User: The target is a peptidase S24/S26A/S26B/S26C domain-containing protein from Caldilineaceae.

Target sequence: MQARNNMQTAACITVTGWSMAPALRPGDRVLLADGPLRVGAVVVVAAPQRLLVHRVVAFVAARDGSEPGFVITRGDGVRHCDAPSPLASVLGRVVAVERNGRRRPVPERLRTPRWLVRMAVRWQQKQQRHRWK

Starting nanobody, numbered sequentially: QVQLVESGGGLVQAGGTLKLSCAASGSISIIVEMAWYRQAPGKQRELVASIEGIDYIKYADSVKGRFTISKDNAENTLYLRMNSLKPEDTAVYYCKAKIFQYDEYYDYWGQGTQVTVSS

This is the structural model for those sequences.
């Protein structure tokens, strides 16, 4: 038996920019779910001045060994990665978008070049070490 | 506006169990964090347990292993199950929610529920 309404999370966020084009476009409403995060997922992050809706590029463990560590995100249409965010600030995973009254899935593919991922990860690791000097 | 209503407090003997609830209602957009705080007479309000983001949970050292925080996102309700209660757990317990709304973060507090643990 299939239950059509297994997705219970209401869309609360309207996309206002083009940084996630073509996956997300202005006017889209995103549907959130809880659950495990992985590279390639689109997430909502509580940044200091705004909510950020971008794709997970990497996870970086905290230097002190604590959980949860950090997430690195990037907009699909943006050339550089975002400043890293604490994992605790991730509010949910975007599982679908509503556009023009239709619900569409959000692909969890990663299109970020591997060298850019490595650079962003190394930068965050370096930043954690330099706070000691 | 958002309202938080706590319930489930009361008088219990040491070693007992209580379950607190906090129902959030009103114009709720995105809940960023929910937490339980407590304030005993003559002491500062202190964090007891919190859930940040999806499921990042923290506990005060004094309650770790005895208290369990949980939430029901469909009902916007936060819970605190308190086992093995001690007299030093006696306090007013407050629910807090941080919500992103109108392009800003807002903190909302409940009115508190009294928990009294007798020896």
């Amino acid at each position: 038996m299939q239950a059509r309404n297994n997705m219970q999370t209401a869309a609360c966020i309207t996309v206002t920019g083009w940084s996630m084009a073509p996956a997300l476009r202005p006017g889209d409403r995103v549907l959130l779910a809880d659950g495990p995060l992985r590279v390639g997922a689109v997430v909502v992050v509580a940044a200091p001045q705004r909510l950020l809706v971008h794709r997970v590029v990497a996870f970086v463990a905290a230097r002190d060994g604590s959980e949860p560590g950090f997430v690195i995100t990037r907009g699909d249409g943006v050339r550089h990665c975002d400043a890293p965010s604490p994992l605790a600030s991730v509010l949910g995973r975007v599982v679908a978008v509503e556009r023009n009254g239709r619900r569409r899935p959000v692909p969890e593919r990663l299109r970020t070049p591997r060298w850019l991922v490595r650079m962003a990860v190394r930068w965050q690791q370096k930043q954690q070490r330099h706070r000691w000097k | 506006q958002v309202q938080l209503v706590e319930s489930g407090g009361g008088l219990v003997q040491a070693g007992g169990t209580l379950k607190l609830s906090c129902a959030a209602s009103g114009s709720i957009s995105i809940i960023v964090e929910m937490a339980w705080y407590r304030q005993a007479p003559g002491k500062q309000r202190e964090l007891v347990a919190s859930i940040e983001g999806i499921d990042y949970i923290k506990y005060a050292d004094s309650v770790k292993g005895r208290f369990t925080i949980s939430k029901d996102n469909a009902e916007n309700t936060l819970y605190l199950r308190m086992n093995s209660l001690k007299p030093e757990d006696t306090a007013v317990y407050y629910c807090k929610a941080k919500i992103f709304q109108y392009d800003e973060y807002y903190d909302y507090w409940g009115q508190g529920t009294q928990v009294t643990v007798s020896s």

Expert: The structures and binding effects here are model predictions, so experiments could show something different.

User: What happens with I54V and Y56L in the binder's CDR2?

Expert: The pair is predicted to be strongly deleterious. In the starting design, I54 lies against target D34, L37, V90, L91 and G92, with a backbone hydrogen bond to V90, while Y56 meets target P68 and A88. The mutant has no reliable pose. A shorter side chain and a lost ring may both reduce surface coverage, but their effects cannot be separated. The start remains the running best.

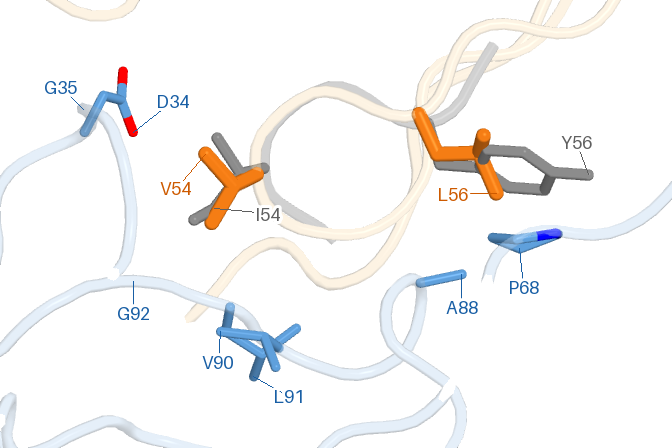
I54V and Y56L near target D34, P68, A88 and V90 to G92, with old side chains gray, new ones orange and target residues blue. Only one of the repeated predictions is pictured each time, with dashes for its possible hydrogen bonds; some don't hold up in repeat predictions, and the text doesn't count them.

User: What about S29D in CDR1 with G53S in CDR2?

Expert: The modelled interface deteriorates sharply, leaving no dependable pose, and neither is kept. Binder S29 has no consistent target contact, whereas G53 forms a backbone hydrogen bond with target A88. Glycine may permit a close approach that serine hinders, though the added charge at 29 could also matter.

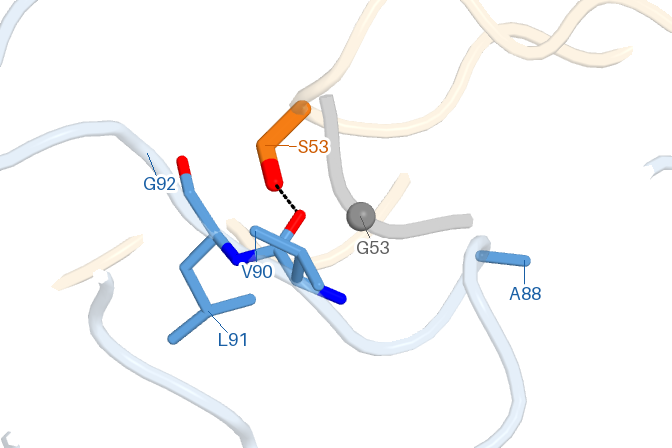
G53S beside target A88, V90, L91 and G92.

User: How does E52D in CDR2 fare with Y105L in CDR3?

Expert: This mutant is predicted to be highly deleterious and is set aside. Binder E52 rests on target A88, and Y105 touches target A46 and hydrogen-bonds to the backbone of A47. Aspartate has less reach, and leucine lacks both ring and hydroxyl, but with no credible pose the cause is uncertain.

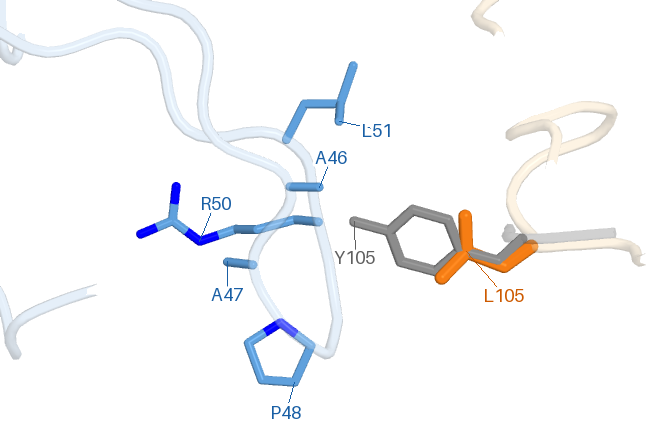
Y105L laid onto the earlier design's pose, near target A46 to P48, R50 and L51.

User: And D55N in CDR2 with F100W in CDR3?

Expert: The modelled interface improves, and this becomes the running best. Binder F100 lies against target R50 and L51, and tryptophan keeps both while reaching Q49, plausibly through its broader ring system. Position 55 makes no lasting contact as either residue. Still, removing its negative charge could contribute, so the gain belongs to the pair.

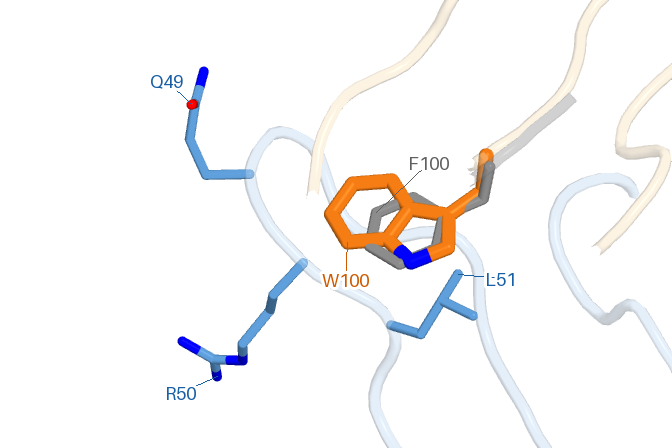
F100W beside target Q49, R50 and L51.

User: What does Y105L do alone on that design?

Expert: It is predicted to be severely deleterious, so tyrosine stays. Binder Y105 here covers target A46, A47 and P48 and hydrogen-bonds to the A47 backbone. Leucine alone is enough to lose a trustworthy pose, which suggests this site needs a flat ring, a side-chain hydrogen bond donor, or both.

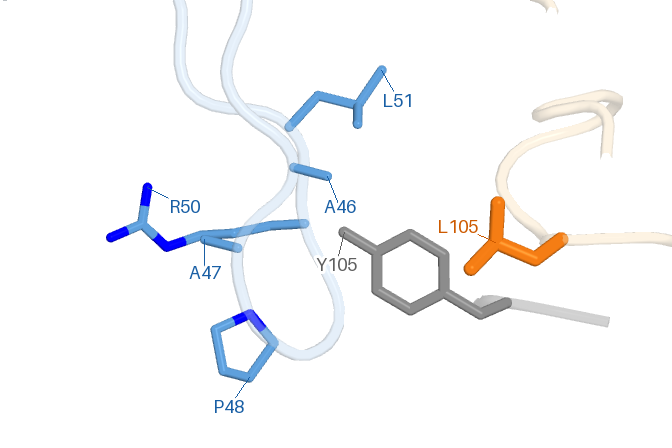
Y105L near target A46 to P48, R50 and L51.

User: What if G53I is combined with Y105A?

Expert: The modelled interface deteriorates greatly, and both are dropped. Isoleucine adds branched bulk where binder G53 bonds to the backbone of target A88. Alanine removes the ring and hydroxyl that Y105 presents to target A46 through P48. No convincing pose emerges, consistent with the leucine result at 105, so this says little about G53I itself.

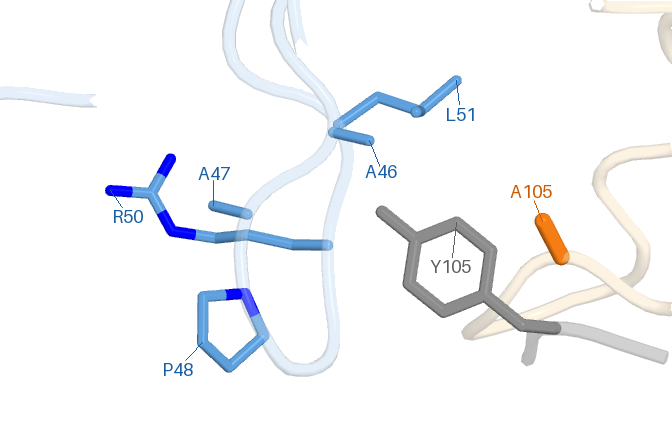
Y105A near target A46 to P48, R50 and L51.

User: How about V32M in CDR1 with W100E?

Expert: Together they are predicted to be strongly deleterious, and the running best stands. Binder V32 touches target L91, and W100 spans target Q49, R50 and L51. Glutamate could in principle pair with R50, but no reliable pose supports that. Losing the aromatic surface or crowding L91 with methionine could each be responsible.

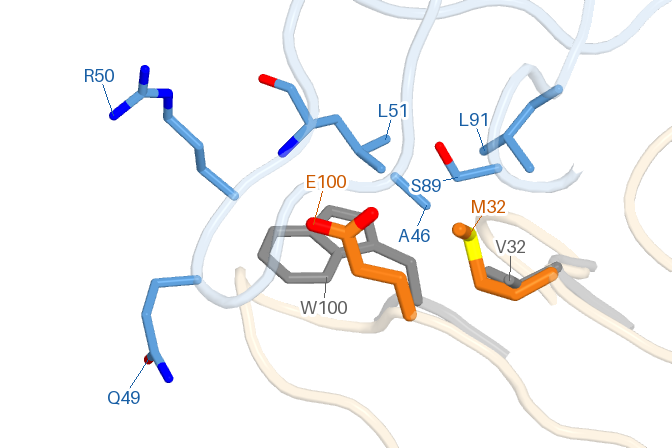
W100E and V32M laid onto the earlier design's pose, near target A46, Q49 to L51 and L91.

User: What comes of Y56H and I57K in CDR2?

Expert: The pair is predicted to be beneficial, and both join N55 and W100 in the running best. Binder H56 meets target P68 and A88 just as tyrosine does, so a smaller, more polar ring appears sufficient. Position 57 has no stable target contact before or after. The contacts therefore do not explain the gain or show which mutation supplies it.

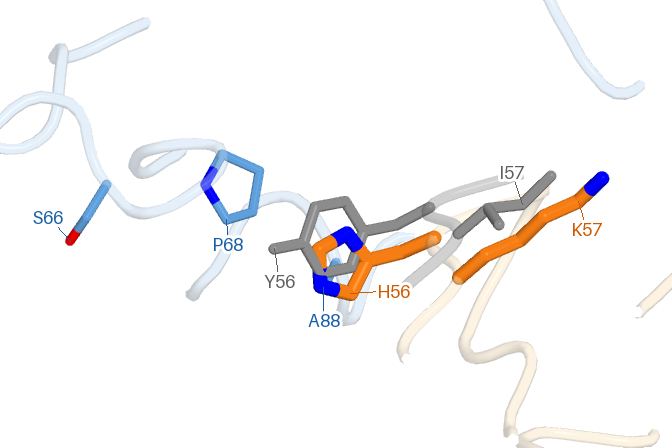
Y56H and I57K with target S66, P68 and A88.

User: What is the effect of E52Y?

Expert: The modelled interface deteriorates markedly, so it is not kept. Tyrosine retains glutamate's contact with target A88 and adds S89, both in a helix. Elsewhere, binder I54 loses target D34 and binder W100 loses target Q49. The rigid ring may fit poorly against the helix and disturb the wider fit, despite touching more locally.

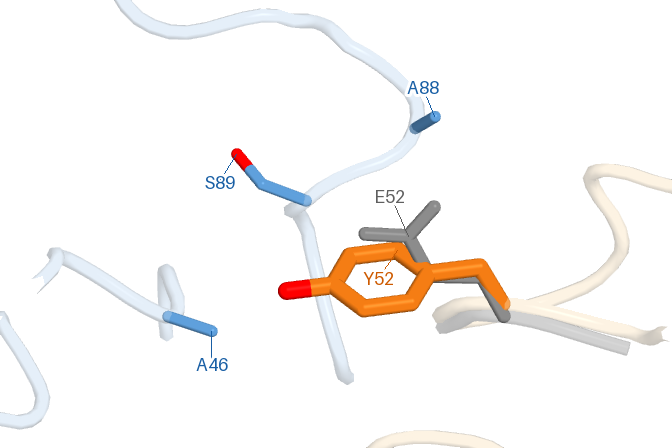
E52Y near target A46, A88 and S89.

User: And V32M paired with W100L?

Expert: This combination is predicted to be highly deleterious and is discarded. The contacts of binder V32 with target L91 and of W100 with target Q49 to L51 give way to an uncertain pose. Leucine is hydrophobic but offers less surface than tryptophan. However, both this mutant and the W100E one carry V32M, so neither establishes that position 100 must be aromatic.

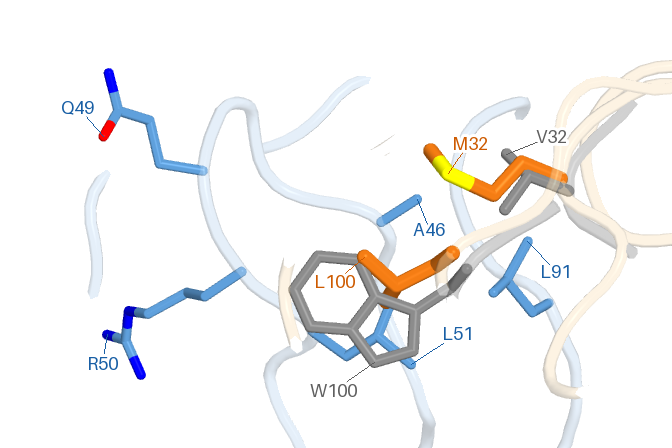
W100L and V32M laid onto the earlier design's pose, near target A46, Q49 to L51 and L91.

User: What does V32F do by itself?

Expert: The modelled interface deteriorates steeply, and valine stays. Binder V32 sits against target L91, and with phenylalanine the complex has no dependable pose. Space there is probably too limited for a large side chain, which would also fit both methionine mutants.

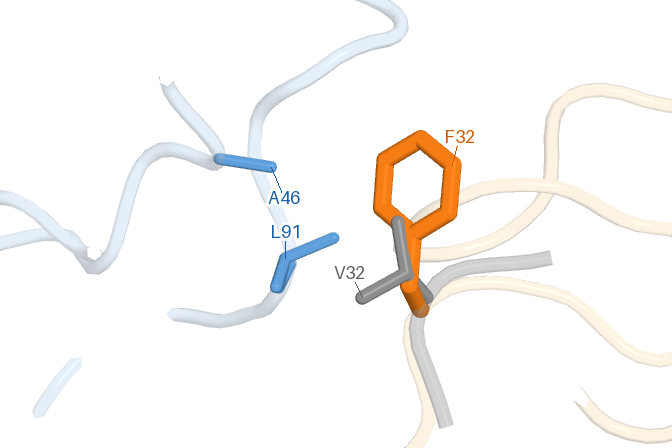
V32F near target A46 and L91.

User: How do V32S and Y105W fare together?

Expert: They are predicted to be neutral, leaving the running best unchanged. Binder S32 still touches target L91. W105 keeps tyrosine's contacts in this design with target A46 and L51 and its hydrogen bond to the A47 backbone, but loses one to the R50 backbone. The pose shifts, bringing binder I30 against target L51 and restoring the backbone bond from binder G53 to target A88, which the running best lacks. A small residue at 32 and an aromatic donor at 105 seem tolerated, although their effects might offset each other.

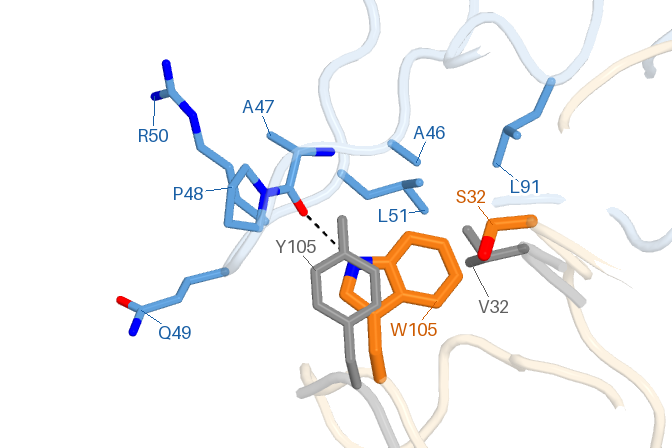
Y105W and V32S with target A46 to L51 and L91.

User: What about I54F?

Expert: It is predicted to be strongly deleterious, so isoleucine is retained. Phenylalanine preserves the backbone hydrogen bond to target V90 and contacts with D34, L91 and G92. It gains target G35 but loses packing against L37 and V90, and the pose moves. Branched isoleucine probably fits those aliphatic side chains better than a flat ring does.

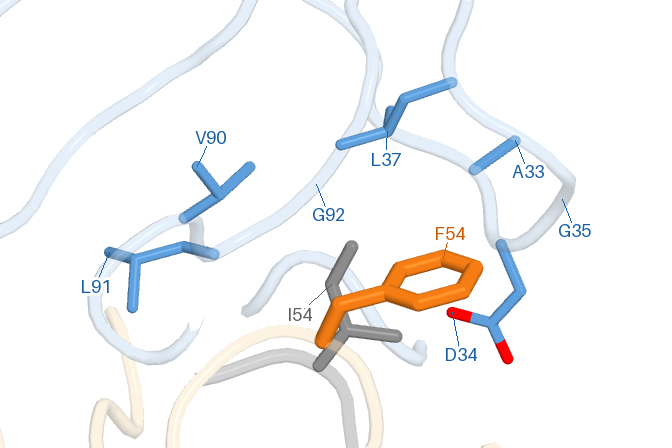
I54F among target D34, G35, L37 and V90 to G92.

User: What happens with I30Y in CDR1 plus E52D?

Expert: The modelled interface deteriorates badly, and neither carries forward. Binder I30 lies against target A11 and I13, and E52 against target A88, but the mutant cannot be placed with confidence. Tyrosine may be too bulky for that hydrophobic patch, or aspartate too short for the helix. E52D is never tested alone, so both explanations stay open.

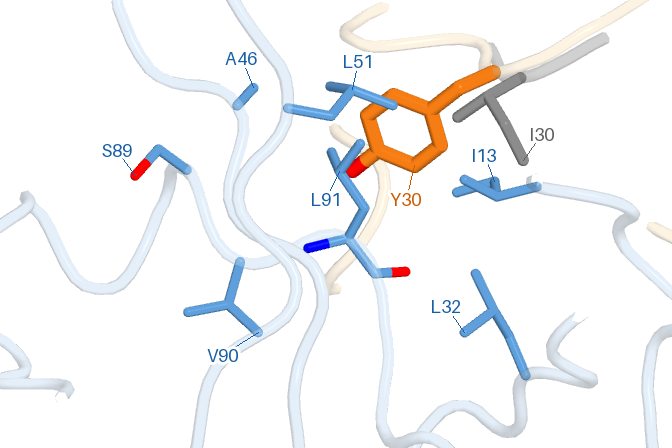
I30Y laid onto the earlier design's pose, near target I13, L32, L51 and L91.

User: And E52R?

Expert: This mutation is predicted to be beneficial and enters the running best. Arginine keeps the contact with target A88 and adds a hydrogen bond to S89. Binder V32 also gains target A46, while binder W100 loses target Q49. A long, flexible donor seems to suit this helix, since tyrosine reaches S89 without forming that bond. The charge reversal may matter too. The Q49 contact disappears with both R52 and Y52, so it appears dispensable.

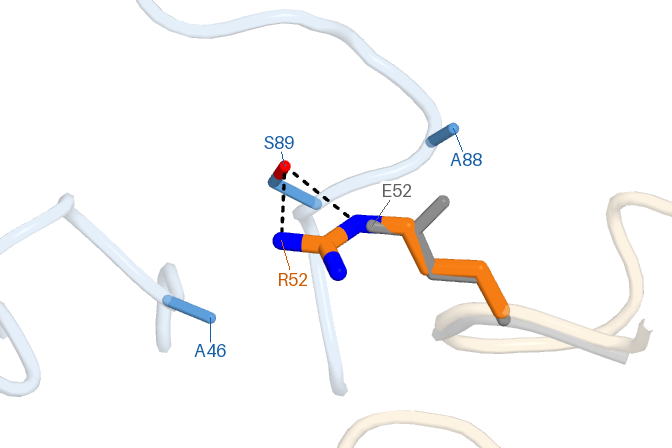
E52R near target A46, A88 and S89.

User: Which design comes out best overall?

Expert: The one carrying E52R, D55N, Y56H, I57K and F100W. It is predicted to be much better than the start, though confidence in its interface is only moderate.

Its sequence is: QVQLVESGGGLVQAGGTLKLSCAASGSISIIVEMAWYRQAPGKQRELVASIRGINHKKYADSVKGRFTISKDNAENTLYLRMNSLKPEDTAVYYCKAKIWQYDEYYDYWGQGTQVTVSS

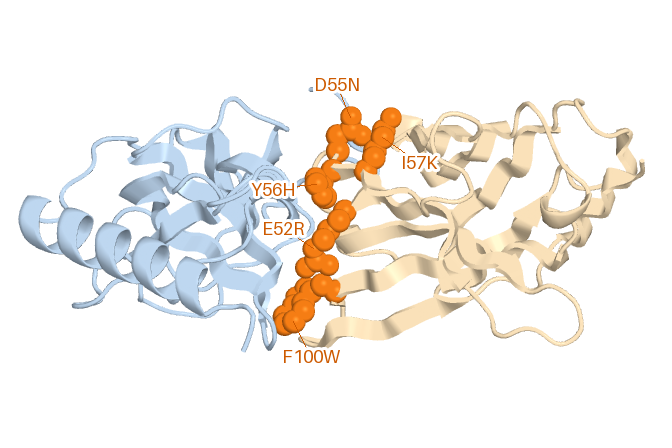
The whole final complex, with the target pale blue, the binder pale orange and side chains that differ from the start as orange spheres.

User: What does this target want from a binder?

Expert: In CDR2, the predictions favor branched, hydrophobic I54 against target D34 and V90 to G92, with a backbone hydrogen bond to V90. They also favor a long donor, R52, reaching target A88 and S89, while H56 covers target P68 and A88. N55 and K57 make no consistent contact, and their individual value is unknown.

In CDR3, they favor an aromatic donor at 105, where tyrosine covers target A46, A47, R50 and L51 and bonds to the backbones of A47 and R50. W100 lies against the same R50 and L51, though its benefit is seen only alongside D55N. In CDR1, compact V32 meets target A46 and L91, and aliphatic I30 meets target I13 and L91. Framework N73 adds a contact with target Q8.

The clearest things to avoid, each predicted to be strongly deleterious alone, are phenylalanine at binder 32 or 54, tyrosine at 52 and leucine at 105. Replacing G53, enlarging I30, shortening 52 or 54, and putting a nonaromatic residue at 56 or 100 also look risky, but that evidence comes only from paired mutations.